User: Here is the target, a bacterial rhodanese domain-containing protein: MITDATKNIRIVSTPEPEDLIIDVRHPSEVEELPLPLDTSIILQIPFFTLLEKLHELNPSQNYLIYCDKGVMSRLQANILWEKGFHKVGILKSPIN

And the starting binder, a nanobody: EVQLQESGGGLVQAGGSLRLSCAASGSDLNFNGAGWYRQAPGKQREVVAVIFYGGMIGYVDSVKGRFTISRDNAKNTVYLQMNSLKPEDTAVYYCNVKGRGGGGPSEWGKGTLVTVSS

Modelled complex:
């Protein structure tokens, strides 16, 4: 696990209007518990396909990575940061 | 250098339709990522629709089923078809495209005003 505190990876509970959400959950998890965010664009990119999709993403765009428990989203956000995505953040679960 | 030209805005009655165009000029563009954004008076600019080279498309919920983003790579143009327009869609609409080199800056155009009257 990488614990480099010098990375500026924000963790937020509420997306800003410019944020694109990347939901890295397995499609079955998304179907079972859809994100209740109607003011944000949500891209469904399962974690096991995310590295293959990086060339399609604009690294200058604001992204928030989401998963249910925060473990996978933190891992994926760190990977994206190391690949040049320095505007990546983590979306905390909106579910209590 | 990439320059953006939004067009197609105007005044339309609620329930009407408009088609916005975003022409990108300059070097040969590979639309690896493009999007439409809007800014209503007194609000922050928000993302409305995105389209990526691989065909992935995203919409904000408030426009799903009414707006369609598309692209024509031969013309370096991105479109936003807006149907069933509502007064809350009133805003200046901006496009943005992924620049050359993949990690380049976002390029904003001057925008095109859409006004939807009741």
């Amino acid at each position: 696990m990488i614990t480099d505190a010098t990375k500026n990876i924000r963790i937020v509970s509420t997306p800003e209007p410019e944020d694109l959400i990347i939901d890295v959950r397995h499609p079955s998890e998304v179907e079972e518990l859809p994100l209740p965010l109607d003011t944000s664009i949500i891209l469904q990119i399962p974690f096991f396909t995310l590295l293959e999709k990086l060339h399609e993403l604009n690294p200058s765009q604001n992204y928030l990575i989401y998963c249910d428990k925060g473990v996978m989203s933190r891992l994926q956000a760190n990977i994206l940061w190391e690949k040049g995505f320095h505007k990546v953040g983590i979306l905390k679960s909106p579910i209590n | 250098e990439v320059q953006l030209q939004e067009s197609g805005g105007g005044l339309v009655q609620a329930g009407g339709s408009l088609r916005l165009s975003c022409a990108a000029s300059g070097s040969d563009l590979n639309f690896n990522g493009a999007g439409w954004y809007r800014q209503a008076p007194g609000k922050q600019r928000e993302v409305v629709a995105v389209i990526f080279y691989g065909g992935m498309i995203g919409y904000v919920d408030s426009v799903k089923g009414r707006f369609t983003i598309s692209r024509d790579n031969a013309k370096n143009t991105v479109y936003l078809q807006m149907n069933s327009l509502k007064p809350e869609d009133t805003a200046v609409y901006y496009c943005n495209v992924k620049g050359r080199g993949g990690g380049g800056p976002s390029e904003w155009g001057k925008g095109t005003l859409v006004t939807v009257s009741s």

Where do they meet?

Model: With each chain numbered sequentially, without antibody numbering, the site includes target residues Glu16 to Leu20, Asp38 to Ile45 and Lys53 to Tyr63. Every structure, gain, loss or tie described here is a computed estimate, not a measurement. Each candidate is compared with the parent, the best design so far.

User: What about Gly58Met/Gly102Asn? In the binder, CDR2's Gly58 grazes target Ile41 and Leu43, while CDR3's Gly102 has no steady contact.

Model: The pair gives a predicted loss. No reliable pose emerges, and neither replacement can be blamed individually.

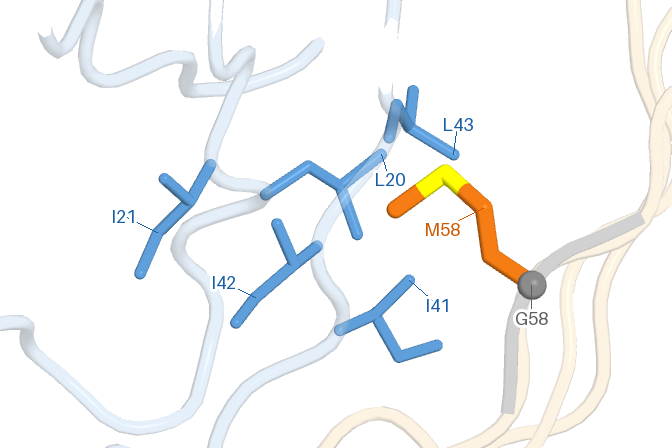
Gly58Met, overlaid on the parent's pose near target Ile41 and Leu43, with the old side chain gray, the new orange and target residues blue. Only one of the repeated predictions is pictured each time, with dashes for its possible hydrogen bonds; a bond that most other predictions lack is treated as absent in the text.

User: And Phe52Val/Gly102Pro? The binder's Phe52, in CDR2, rests against target Leu43 and Leu57.

Model: Predicted affinity rises, and this becomes the parent. Val52 lightly touches target Leu20, Leu43, Glu56 and Leu57, while Pro102 has no steady partner. The binder gains contacts with target Glu18, Glu56 and Ser60, while its Gln44 and Val47 lose theirs with target Pro17. A smaller side chain may let it resettle, or proline may stiffen CDR3; the effects cannot be separated.

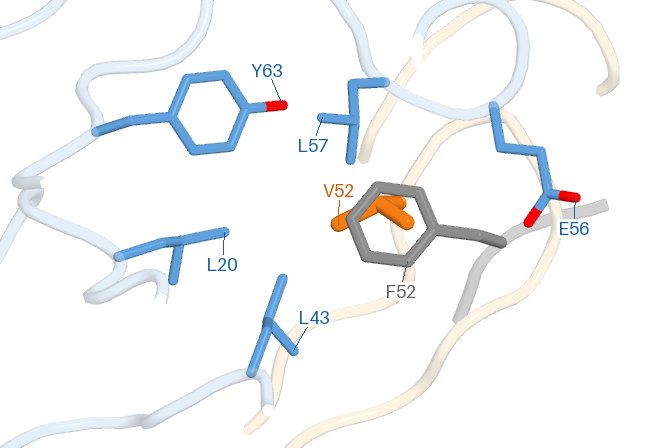
Phe52Val near target Leu20, Leu43 and Leu57.

User: How does Tyr53Arg/Gly58Asn fare? These CDR2 residues respectively lean on target Glu56 and brush target Ile41.

Model: It underperforms badly in silico. With no dependable pose, the cause is unclear.

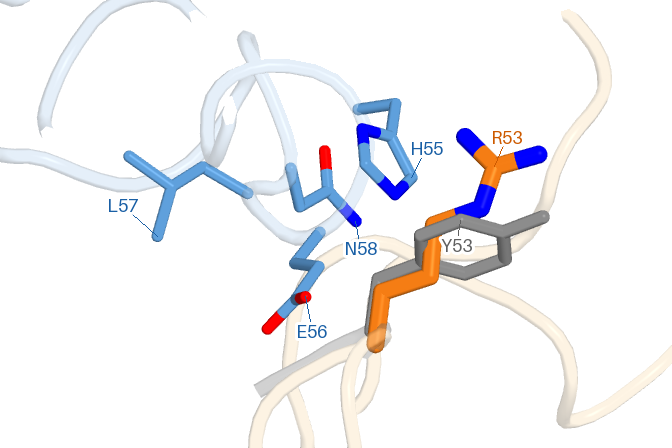
Tyr53Arg, overlaid on the parent's pose near target Glu56.

User: What if Tyr53Arg comes alone, replacing that ring against target Glu56?

Model: It is a poorer predicted binder, again with an uncertain pose. Ring packing seems to matter more here than a complementary charge. The pair's steeper loss suggests that Gly58Asn adds harm.

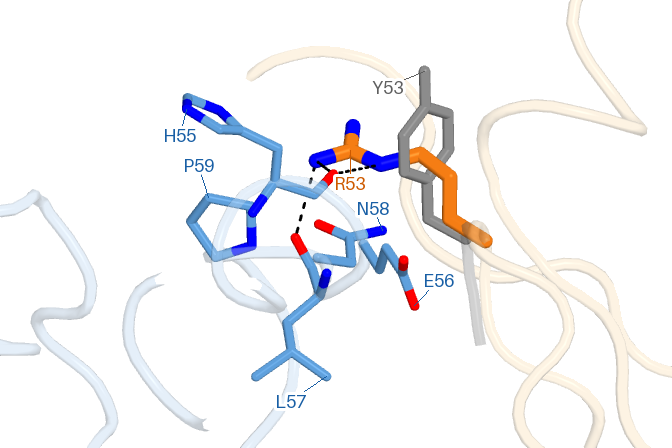
Tyr53Arg near target His55, Glu56 and Leu57.

User: Consider Val52Arg/Lys98Asn. Binder Val52 skims the target's leucines, and CDR3's Lys98 forms a salt bridge with target Glu18.

Model: Predicted affinity falls sharply, and the pose is unresolved. Putting a charge among leucines could hurt, as could removing the salt bridge.

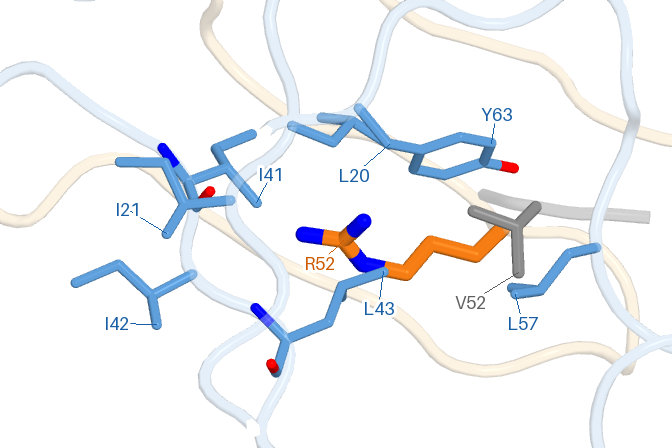
Val52Arg, overlaid on the parent's pose near target Leu20, Leu43 and Leu57.

User: What does Gly33Arg do? This CDR1 glycine just reaches target Asn58.

Model: It brings a large predicted loss. No convincing pose is found, so lack of room for arginine is only a guess.

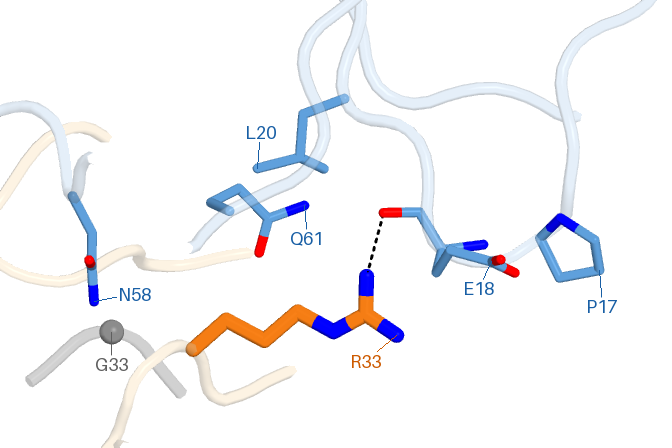
Gly33Arg near target Glu18, Asn58 and Gln61.

User: And Gly54Asn, in CDR2? The glycine shares a backbone hydrogen bond with target Glu56.

Model: This is predicted to impair binding severely. Asparagine may disturb the local turn, but there is no trustworthy pose to show it.

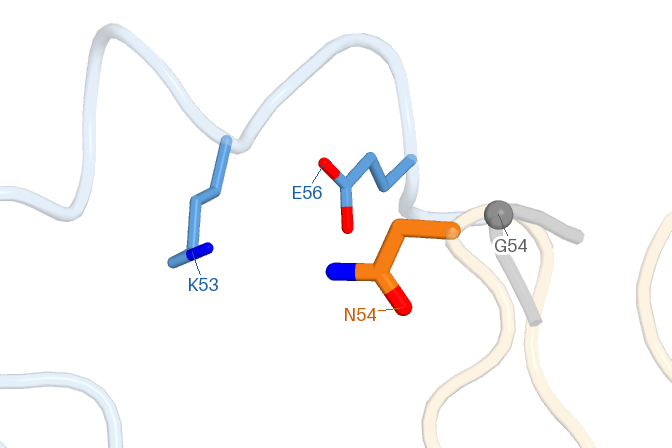
Gly54Asn, overlaid on the parent's pose near target Lys53 and Glu56.

User: How about Asn32Tyr, where the CDR1 asparagine grazes target Asn58?

Model: It outperforms the parent in silico and takes its place. Tyr32 makes no steady target contact, though binder Lys98 now lies against target Gln61. The benefit may be indirect, through loop shape.

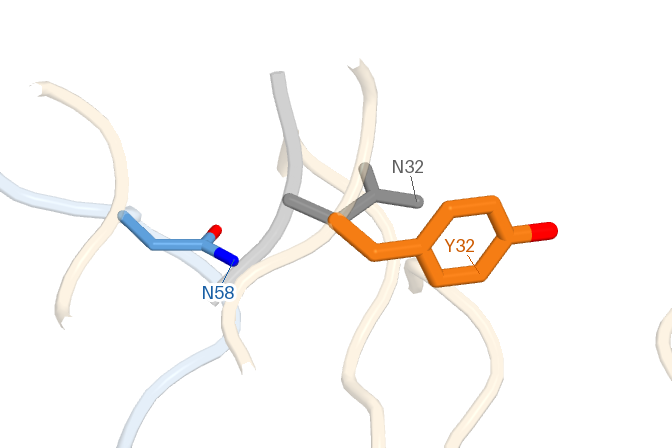
Asn32Tyr near target Asn58.

User: What happens with Arg100Tyr? This CDR3 arginine hydrogen-bonds to the backbone of target His55.

Model: There is a predicted gain, so it is carried forward. Tyr100 lies against target Asn58 and Pro59. Aromatic rings often stack well on proline, which may outweigh the lost bond.

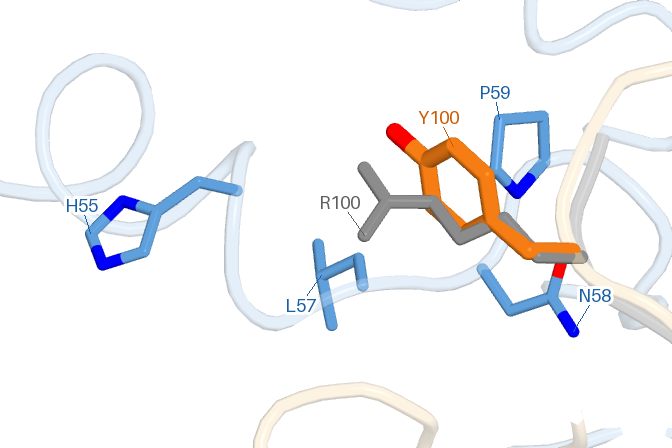
Arg100Tyr near target His55, Asn58 and Pro59.

User: And Ser106His, at a CDR3 serine that brushes target Glu18?

Model: It is a much poorer predicted binder. His106 finds no steady partner. Binder Gly101 gains a hydrogen bond to target Ser60, but binder Val52, Met56 and Lys98 lose contacts with target Leu57, Glu56 and Asn58, respectively. The ring may shift the whole fit.

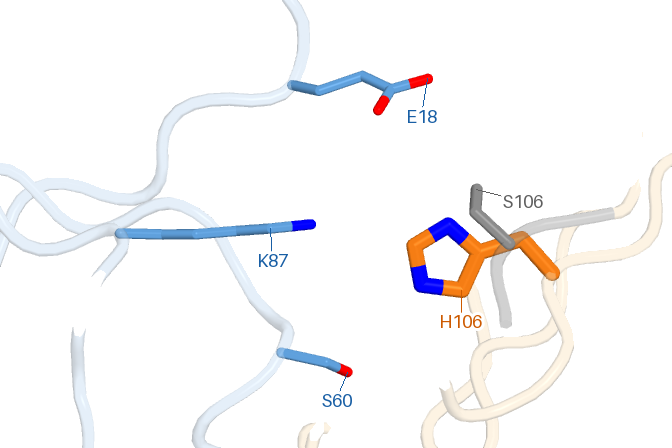
Ser106His near target Glu18, Ser60 and Lys87.

User: What about Gly104Ile? That CDR3 glycine lightly touches target Ser60.

Model: Predicted affinity falls. Ile104 still only skims that serine, and binder Met56 leaves target Glu56. The branched side chain probably restricts the loop while adding little packing.

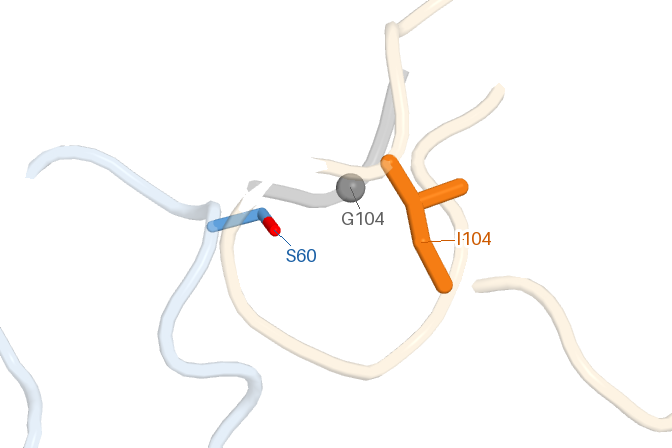
Gly104Ile near target Ser60.

User: How does Gly101Ser compare? The backbone of this CDR3 glycine hydrogen-bonds to target Asn58 and Ser60.

Model: Predicted binding is essentially unchanged, so the parent stays. Ser101 loses both bonds, and binder Val52 and Met56 lose some packing. New contacts may compensate: binder Tyr53 bonds to target Asn58, and binder Asp61 meets target Asp38.

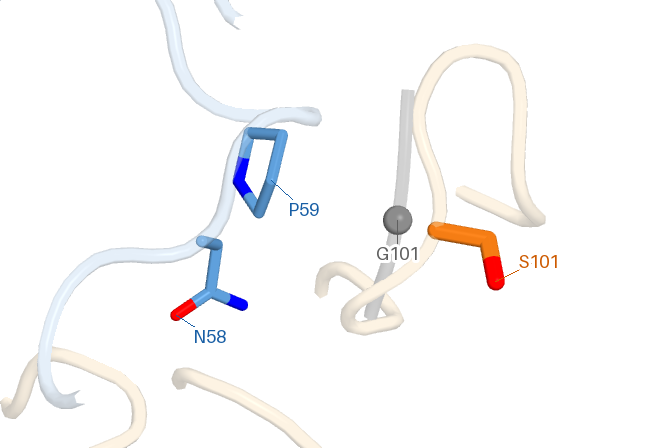
Gly101Ser near target Asn58 and Pro59.

User: And Gly99Ala, also in CDR3? Its backbone likewise bonds to target Asn58 and Ser60.

Model: The predicted loss is large. Both bonds survive, although binder Val52 slips off target Leu57. That hardly explains the size; perhaps the loop needs a backbone shape that favors glycine.

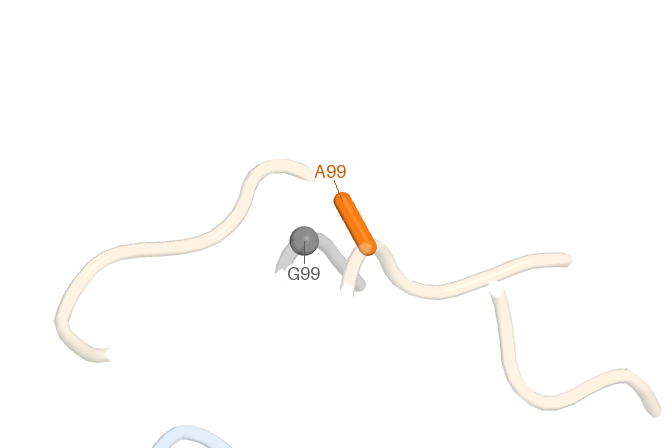
Gly99Ala, with no target residue close enough to draw.

User: What does Tyr100Asp do to the binder, given that the ring rests on target Asn58 and Pro59?

Model: It is predicted to impair binding greatly. Asp100 has no steady contact, binder Val52 and Met56 leave target Leu57, and binder Lys98 loses its bond to target Asn58. A short, charged side chain apparently cannot replace the ring.

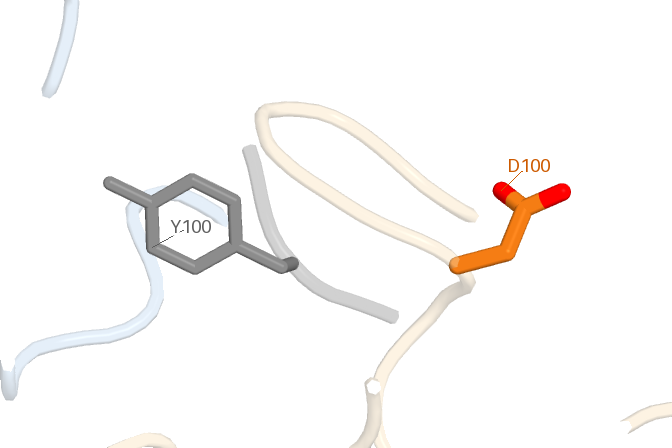
Tyr100Asp, with the parent overlaid on the new pose and no target residue close enough to draw.

User: And Tyr100Met, replacing the same ring on target Asn58 and Pro59?

Model: It underperforms heavily in silico. Met100 still touches both residues, but binder Gly101 loses its bond to target Asn58, and CDR2 loses packing. A flat ring seems to offer something that a flexible hydrophobic chain does not.

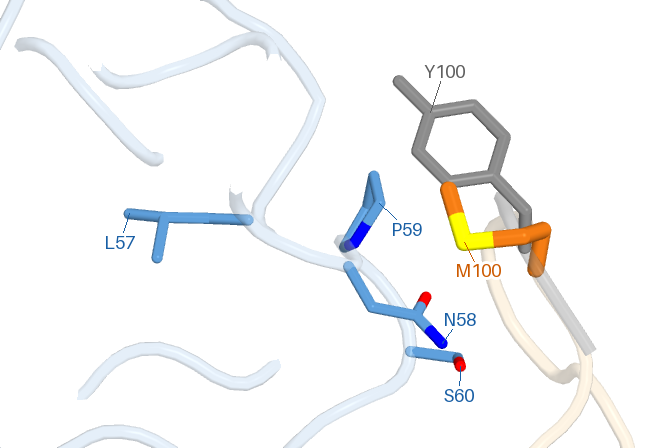
Tyr100Met near target Asn58 and Pro59.

User: What about Gly54Arg? In the current parent, this CDR2 glycine only grazes target His55 and Glu56.

Model: Predicted affinity rises substantially, making this the new parent. Arg54 has no steady target contact, but binder Met56 now reaches target Lys53. Longer-range attraction to the acidic target might help, though the contacts leave the gain largely unexplained. Despite the Gly54Asn result on an earlier parent, glycine is evidently not required here.

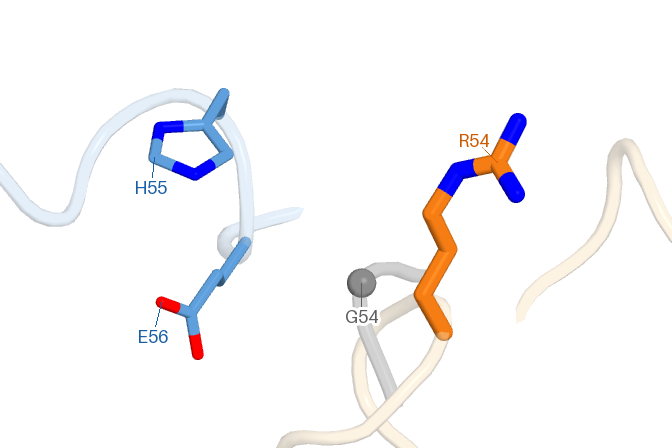
Gly54Arg near target His55 and Glu56.

User: Which design is best overall?

Model: That candidate, carrying Asn32Tyr/Phe52Val/Gly54Arg/Arg100Tyr/Gly102Pro. It is a far better predicted binder than the start, with a confidently modelled interface.

Its sequence: EVQLQESGGGLVQAGGSLRLSCAASGSDLNFYGAGWYRQAPGKQREVVAVIVYRGMIGYVDSVKGRFTISRDNAKNTVYLQMNSLKPEDTAVYYCNVKGYGPGGPSEWGKGTLVTVSS

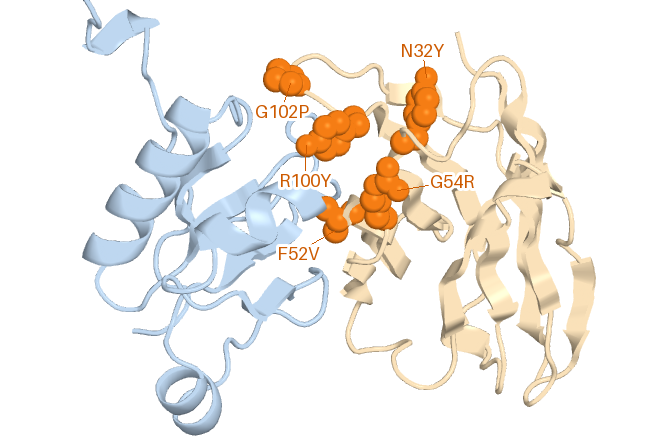
The final complex, with the target pale blue, the binder pale orange and side chains that differ from the start as orange spheres.

User: So what does this target want from a binder?

Model: The predictions favor a CDR3 that follows target Asn58 to Ser60, with backbone hydrogen bonds from binder residues 98, 99 and 101. Glycine suits position 99, and tyrosine at 100 covers target Pro59, which binder Pro102 also touches. Binder Lys98 supplies a positive charge for target Glu18, against which framework Tyr37 and Trp108 rest.

They also favor hydrophobic side chains, namely binder Val47, Val50, Val52 and Met56, over the patch that includes target Leu20, Ile41, Ile45 and Leu57, with binder Tyr53 against target Glu56. Binder Tyr32 and Arg54 help without steady contacts. The Val52 and Pro102 replacements are supported only as a pair.

On the binder, the predictions argue against alanine at 99, aspartate or methionine at 100, arginine at 33 or 53, asparagine at 54, isoleucine at 104 and histidine at 106. Enlarging Gly58 and introducing Val52Arg or Lys98Asn also look risky, though those losses come only from combined replacements.